Interviewer: A glutamate on one helix of the target, a DUF3791 domain-containing protein, is ringed by several heavy-chain side chains of our antibody Fv.

The target: MSERQISIADMQCWIFRMAQTKWKMSPKECAELFKKYDILGFIDECYELLHVSSYACALEDVEEILKANGVNVCKS

The starting Fv: VH: EVQLQQSGPELVKPGASVKISCKTSGYNYTNRFMYWVKQSLGKSLEWIGGNLFYKDEATYKQFFKGKATLTVDKSSSTAYMELRSLTSEDSAVYYCARISKSRSRAFAFWGQGTSVTVSS VL: DIVMTQSQKFMSTSVGDRVSVTCKSSQNVDDVLAWYQQKPGQSPKALIYSASNRFSGVPDHFTGSGSGTDFTLTISNVQSADLAEYFCQQSYSFPYTFGGGTKLEIK

Here is the predicted structure of the unmutated complex.
């Protein structure tokens, strides 16, 4: 793996962990949601735009994507 | 199968504007870029920029800022590129393109191209 | 901007030959490089991604190699259908950039 691919994978992992914590989801639930809406692919392709801001901002983008598809994960 | 269908050829006068459309058939991943590429007759390919469907956020190669405006319409799965203040240097074939879902970072899907001819 | 250079604009070869199309980047792009084939009157077609991986349906006589700044597309046992222009492209960072192209002619 290239250094850039490693950096992208690190961001993908961090966003997944932050999502689990914030949304209070089991790993399995969160993984199915990420798979259904291709969130890892989003982070990979949009890495150039996402990594120059906070990961909290990137997670907000993920939440916006889910909301646009009728999924609201921020409700407790 | 994802396919990209572009609007037809344009013959326009200098100073005018054109708006090229690119419609995605099949599943449209709204969290991915639609890219745009210019190819002047018999020359290389030039990346213009890209736009995202879910938030209508665009990025541009510096040269094309002010020349091109990228927009999207989620409901119709259609991306648009408007070229303003046309000159003969803008005469080219313009492509829309997308990276595949497989993390290839290569343009796996291309539109058929839209020829823009600016009469001198 | 990262400049992609294909030093040979034209190459002439014969059916059955081995030909190598080269591409150099002005800075390190890791392996984040693609090769495209464009036949006259057609849109580009992706052949290779990540420097060495073929897309599905691409004949195995196309081989990509290299990393960092030096890349090669090798066409072994050239066929008449390989008459095309070949472009490299980096997608390491914005703005993405293409090489100037190499036109392959078949004698």
């Amino acid at each position: 793996m290239s250094e850039r691919q490693i950096s992208i994978a690190d961001m993908q992992c961090w966003i997944f962990r932050m999502a689990q914590t914030k949304w209070k989801m089991s790993p399995k639930e969160c993984a199915e949601l990420f798979k259904k809406y291709d969130i890892l692919g989003f982070i990979d392709e949009c890495y150039e735009l996402l990594h120059v801001s906070s990961y909290a901002c990137a997670l907000e983008d993920v939440e916006e994507i889910l909301k646009a598809n009728g999924v609201n994960v921020c409700k407790s | 199968e994802v396919q990209l269908q572009q609007s037809g050829p344009e013959l326009v006068k200098p100073g005018a504007s054109v708006k090229i459309s690119c419609k995605t058939s099949g599943y449209n991943y709204t969290n991915r870029f639609m890219y745009w590429v210019k190819q002047s007759l018999g020359k290389s390919l030039e990346w213009i920029g890209g736009n995202l469907f879910y938030k209508d956020e665009a990025t541009y190669k510096q040269f094309f800022k002010g020349k091109a405006t990228l927009t999207v319409d989620k409901s119709s799965s259609t991306a648009y590129m408007e070229l303003r203040s046309l000159t003969s240097e803008d005469s080219a074939v313009y492509y829309c393109a997308r990276i595949s879902k497989s993390r290839s970072r290569a343009f796996a899907f291309w539109g058929q191209g839209t020829s823009v001819t600016v009469s001198s | 901007d990262i400049v992609m250079t294909q030093s040979q604009k034209f190459m002439s070869t014969s059916v059955g030959d081995r030909v190598s199309v080269t591409c150099k980047s002005s800075q390190n792009v890791d392996d984040v490089l693609a090769w495209y084939q464009q036949k006259p009157g057609q849109s580009p077609k992706a052949l290779i991604y990540s420097a060495s991986n073929r897309f599905s349906g691409v004949p195995d006589h196309f081989t990509g190699s290299g990393s960092g700044t030096d890349f090669t597309l090798t066409i072994s046992n050239v066929q008449s259908a390989d008459l095309a222009e070949y472009f490299c492209q980096q997608s390491y960072s914005f703005p993405y950039t293409f090489g100037g192209g190499t036109k392959l002619e078949i004698k």

What surrounds that glutamate?

Designer: Glu45 meets H:Arg32, H:Phe33, H:Tyr35 and H:Ile99. H: and L: mark the heavy and light chains, each numbered sequentially; unprefixed residues are the target's. All structures and effects here come from computational prediction, not measurement.

Interviewer: Which way does predicted affinity move with L:Asp30→Leu + L:Tyr92→Leu + L:Phe94→Val?

Designer: Downward. Both leucines settle against Gln5, giving up side-chain contacts with Ser2 and Arg4, and the small valine hardly reaches Glu48. Lost aromatic packing may be the cost.

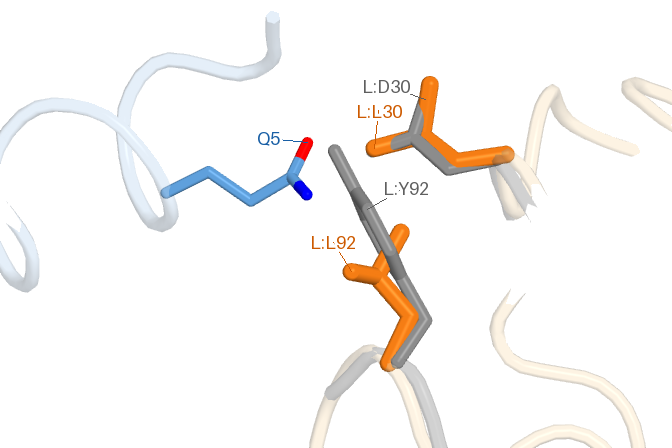
L:Tyr92→Leu and L:Asp30→Leu near Gln5, with old side chains gray, new ones orange and target residues blue. In every panel, a dashed line is a polar contact in that particular model; the text counts only contacts that most of the models share.

Interviewer: Is H:Lys55→Arg + H:Arg103→Asn + H:Arg105→Asp predicted to bind more poorly than the parent sequence?

Designer: Yes, and no reliable pose emerges. H:Arg105 forms a salt bridge with Asp44, so an aspartate there could be repelled, but the three mutations aren't separated.

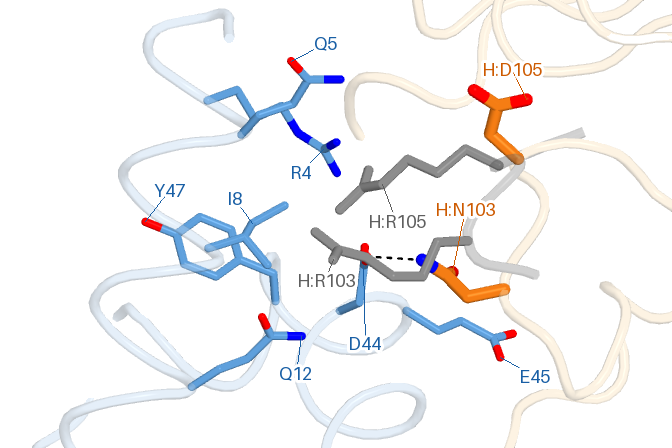
H:Arg105→Asp and H:Arg103→Asn, with Arg4, Gln5 and Asp44.

Interviewer: Consider L:Ser93→Leu. Does it raise, lower or preserve predicted binding?

Designer: Preserves it. The serine only grazes Arg4 and Glu48; leucine rests against Arg4 without evident benefit. We keep serine.

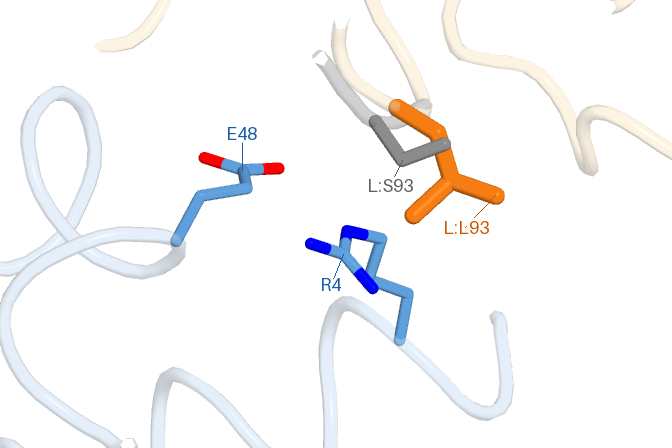
L:Ser93→Leu beside Arg4 and Glu48.

Interviewer: Where does computed affinity go with H:Asn31→Val + H:Phe33→Asp + H:Arg103→Tyr?

Designer: Sharply down, with no trustworthy pose. Valine cannot replace the asparagine's hydrogen bond to the Tyr37 backbone. Aspartate puts negative charge where phenylalanine covers Glu45, Cys46 and Leu49, plausibly a poor match.

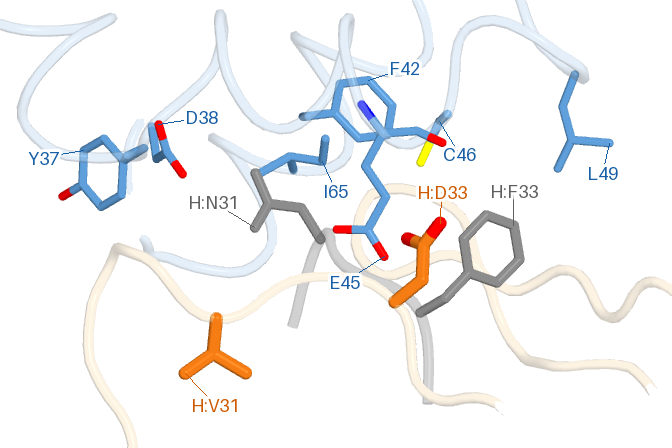
H:Asn31→Val and H:Phe33→Asp on the earlier pose, with Tyr37, Glu45, Cys46 and Leu49.

Interviewer: Is H:Tyr54→Glu a poorer binder in the prediction?

Designer: No, about equivalent. Tyrosine lies against Phe42, Glu64 and Ile65, while glutamate finds no stable partner. H:Arg32 gains contacts with Asp38 and Phe42, perhaps compensating. The parent sequence stays.

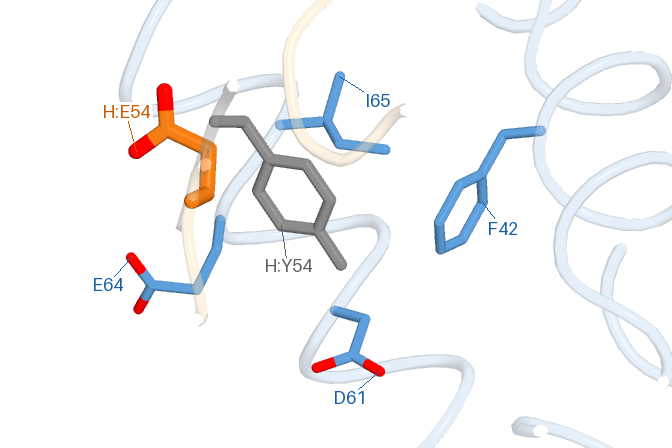
H:Tyr54→Glu near Phe42, Glu64 and Ile65.

Interviewer: Take H:Tyr54→Ile + H:Arg103→Gly. What happens to predicted binding?

Designer: It rises, and this becomes the parent sequence. Isoleucine covers the same three residues as tyrosine, and glycine removes an arginine that only brushed the target. H:Arg32 gains a hydrogen bond to the Asp38 backbone, and H:Leu52 reaches Leu49. Either mutation could be responsible.

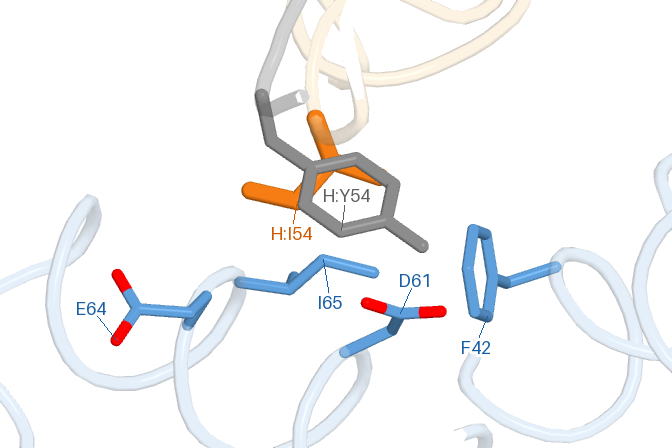
H:Tyr54→Ile with Phe42, Glu64 and Ile65.

Interviewer: Which direction does modelled affinity take with H:Arg32→Trp + H:Phe33→Gln + L:Tyr92→Trp?

Designer: Steeply downward. H:Trp32 makes broad contact but loses arginine's salt bridge to Asp38 and its hydrogen bonds to the Tyr37 and Asp38 backbones. Glutamine keeps only Cys46. L:Trp92 adds Ser2 and Gln5, but extra surface apparently cannot offset those losses.

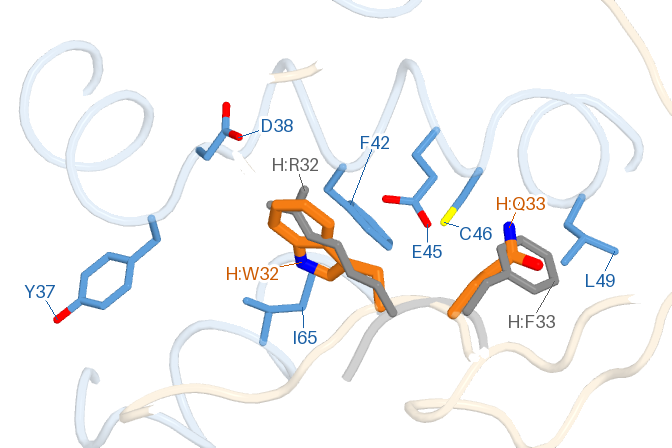
H:Arg32→Trp and H:Phe33→Gln, with Tyr37, Asp38, Cys46 and Leu49.

Interviewer: Should we expect poorer binding from H:Arg32→Asn + H:Ser102→His + L:Tyr92→Gly?

Designer: Yes, much poorer in the prediction. Asparagine hydrogen-bonds to Glu45 instead of holding Asp38, and histidine loses the serine's hydrogen bond to Asp38. Glycine keeps the backbone bond to Arg4 but not the packing. Releasing Asp38 from two sides probably contributes.

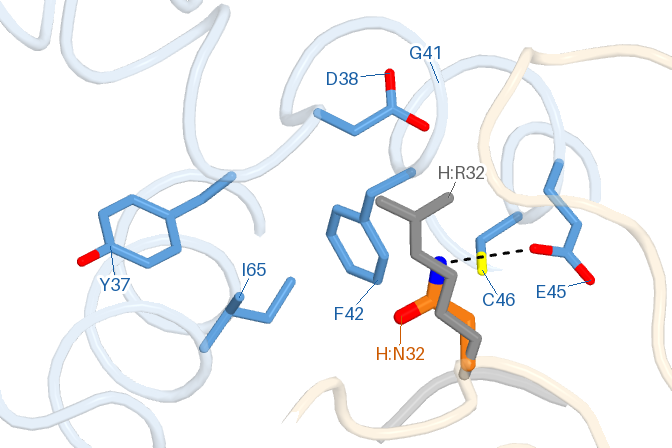
H:Arg32→Asn with Tyr37, Asp38 and Glu45.

Interviewer: Consider L:Tyr92→Trp + L:Phe94→Glu. Is computed binding raised, lowered or preserved?

Designer: Lowered greatly. Tryptophan shifts its packing from Arg4 to Ser2 and Gln5. The new glutamate sits against Glu48, so charge repulsion is a likely cause, though it isn't isolated.

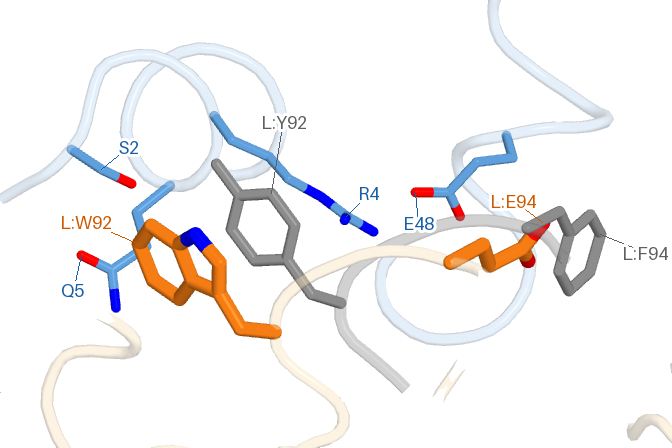
L:Tyr92→Trp and L:Phe94→Glu, with Arg4, Gln5 and Glu48.

Interviewer: How does predicted affinity move with H:Tyr29→Phe + H:Ile54→Tyr?

Designer: Downward. Without its hydroxyl, H:Phe29 no longer rests on Asp38. The restored tyrosine adds contact with Asp61, but H:Lys55 stops packing there, and H:Leu52 and H:Glu57 leave Leu49. The larger ring may disturb its neighbours.

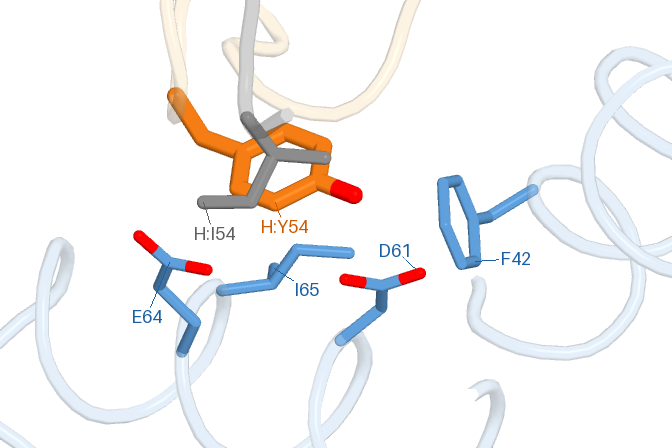
H:Ile54→Tyr with Phe42, Asp61, Glu64 and Ile65.

Interviewer: Is H:Lys55→Arg alone a poorer binder, as modelled?

Designer: No, a better one, and we carry it forward. Arginine keeps lysine's salt bridge to Asp61 and adds a hydrogen bond to Ser53; its broad guanidinium group can presumably serve both partners. The earlier triple mutant containing it therefore probably suffered from its other mutations.

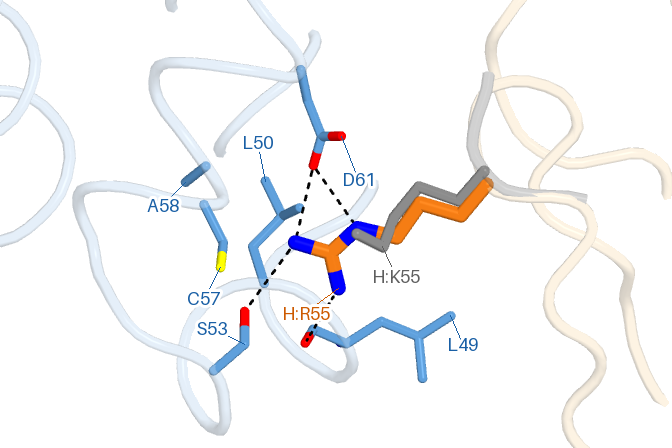
H:Lys55→Arg with Ser53 and Asp61.

Interviewer: Take H:Thr30→Leu. What does it do to predicted binding?

Designer: Lowers it. Threonine has no lasting target contact, and leucine merely skims Ala68. Meanwhile H:Tyr29 and H:Arg32 lose contacts with Asp38, suggesting that the loop shifts.

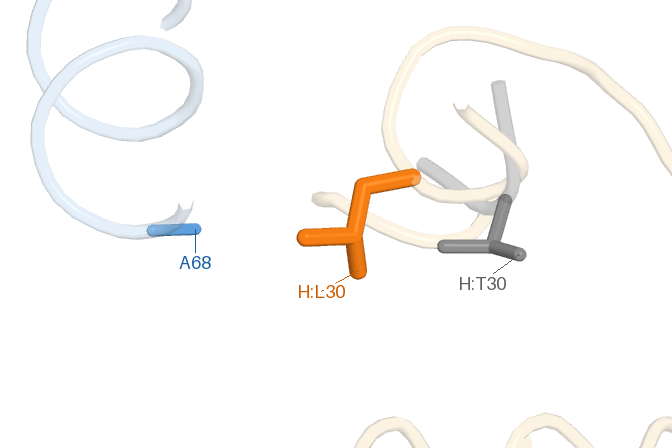
H:Thr30→Leu near Ala68.

Interviewer: Which way does computed affinity go with H:Phe33→Met + H:Ile99→Thr + H:Ser102→Gly?

Designer: Upward, giving a new parent sequence. Flexible methionine covers Glu45 as well as Cys46 and Leu49. Threonine keeps isoleucine's contact with Glu45 and adds a hydrogen bond, which suits a carboxylate. Glycine bonds to Asp38 through its backbone, replacing the serine's bond. The credit belongs to the group.

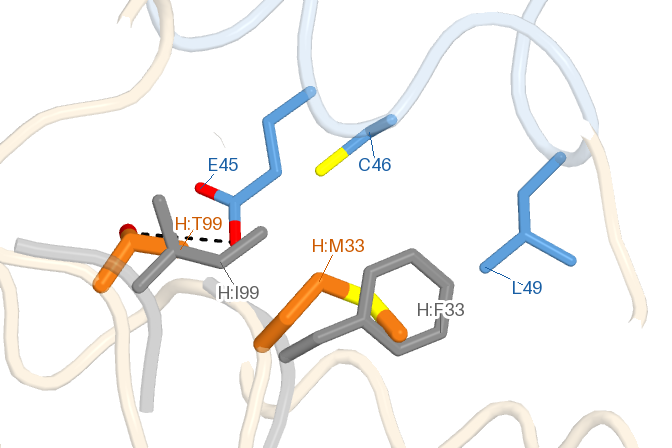
H:Phe33→Met and H:Ile99→Thr, with Glu45, Cys46 and Leu49.

Interviewer: Is H:Arg55→Val + L:Tyr92→Trp predicted to be a poorer binder?

Designer: Yes, by a wide margin. By now the arginine engages Asp61, Ser53, Leu50 and the Leu49 backbone; short, uncharged valine scarcely reaches Asp61. Tryptophan also loses the backbone bond to Arg4, so both mutations may contribute.

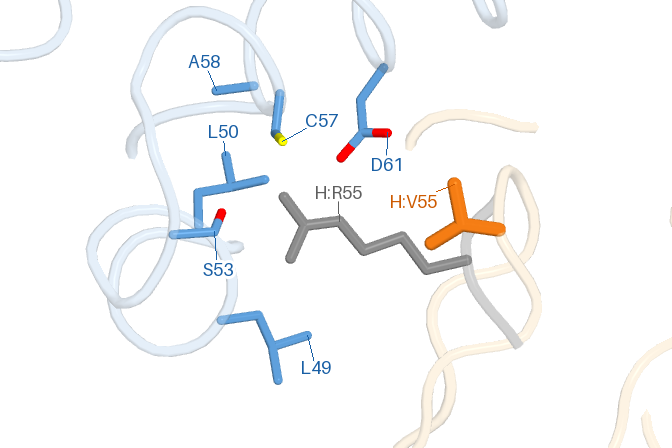
H:Arg55→Val with Leu49, Leu50, Ser53 and Asp61.

Interviewer: Consider L:Phe94→Trp. Does modelled binding rise, fall or hold?

Designer: It falls. Both rings lie on Glu48 and Leu49 with the same backbone hydrogen bond, so local contacts don't explain it. Farther off, H:Arg32 turns toward Glu45 and loses its bonds to the Tyr37 and Asp38 backbones, which may matter.

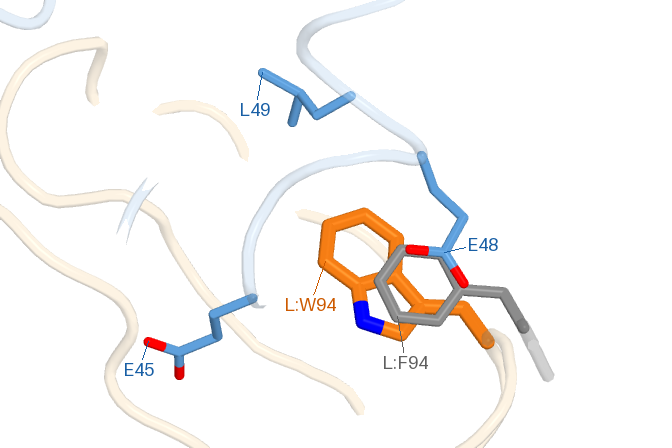
L:Phe94→Trp with Glu48 and Leu49.

Interviewer: Where does predicted affinity move with H:Tyr29→Arg + H:Tyr35→His + H:Arg55→Gly?

Designer: Far downward. H:Arg29 fails to keep tyrosine's contact with Asp38, the shorter histidine loses the hydrogen bond to Glu45, and glycine abandons the whole network around Asp61. All three acidic residues lose a partner at once.

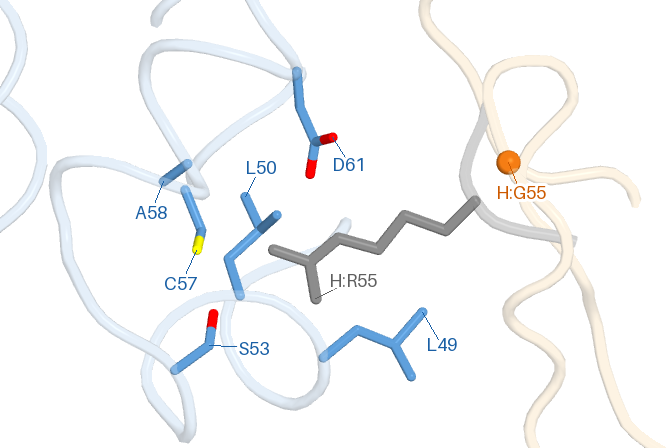
H:Arg55→Gly with Leu49, Leu50, Ser53 and Asp61.

Interviewer: Which design comes out best overall?

Designer: The one carrying H:Phe33→Met + H:Tyr54→Ile + H:Lys55→Arg + H:Ile99→Thr + H:Ser102→Gly + H:Arg103→Gly. It is predicted to bind far better than the starting Fv, with a confidently modelled interface.

Its sequence: VH: EVQLQQSGPELVKPGASVKISCKTSGYNYTNRMMYWVKQSLGKSLEWIGGNLFIRDEATYKQFFKGKATLTVDKSSSTAYMELRSLTSEDSAVYYCARTSKGGSRAFAFWGQGTSVTVSS VL: DIVMTQSQKFMSTSVGDRVSVTCKSSQNVDDVLAWYQQKPGQSPKALIYSASNRFSGVPDHFTGSGSGTDFTLTISNVQSADLAEYFCQQSYSFPYTFGGGTKLEIK

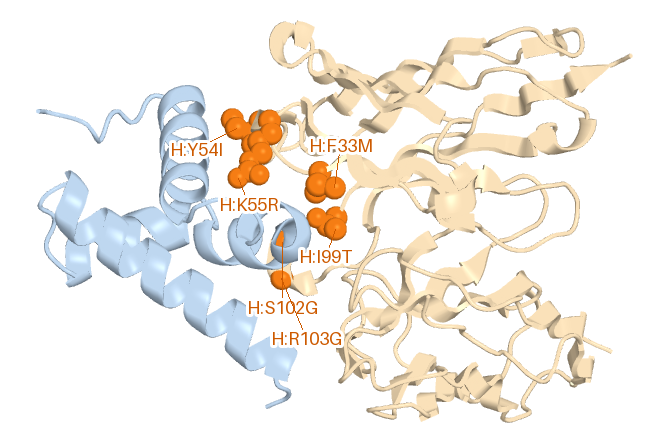
The final complex, target pale blue and binder pale orange, with side chains that differ from the start as orange spheres.

Interviewer: What does this target want from a binder?

Designer: The predictions favor well-placed partners for its acidic residues: H:Arg32 for Asp38, H:Arg55 for Asp61 and Ser53, H:Arg105 for Asp44, and the hydroxyls of H:Tyr35 and H:Thr99 for Glu45. H:Tyr29 and H:Gly102 also meet Asp38.

Between these, they favor moderately sized nonpolar side chains: H:Met33 and H:Leu52 over Cys46 and Leu49, and H:Ile54 against Ile65. On the light chain, they favor keeping L:Tyr92 against Arg4 and L:Phe94 against Glu48 and Leu49.

They disfavor replacing those three arginines, putting acids at H:33, H:105 or L:94, and adding bulk at H:30 or L:94. Much of this rests on combined mutations; the clearest single gain in predicted binding comes from arginine at H:55.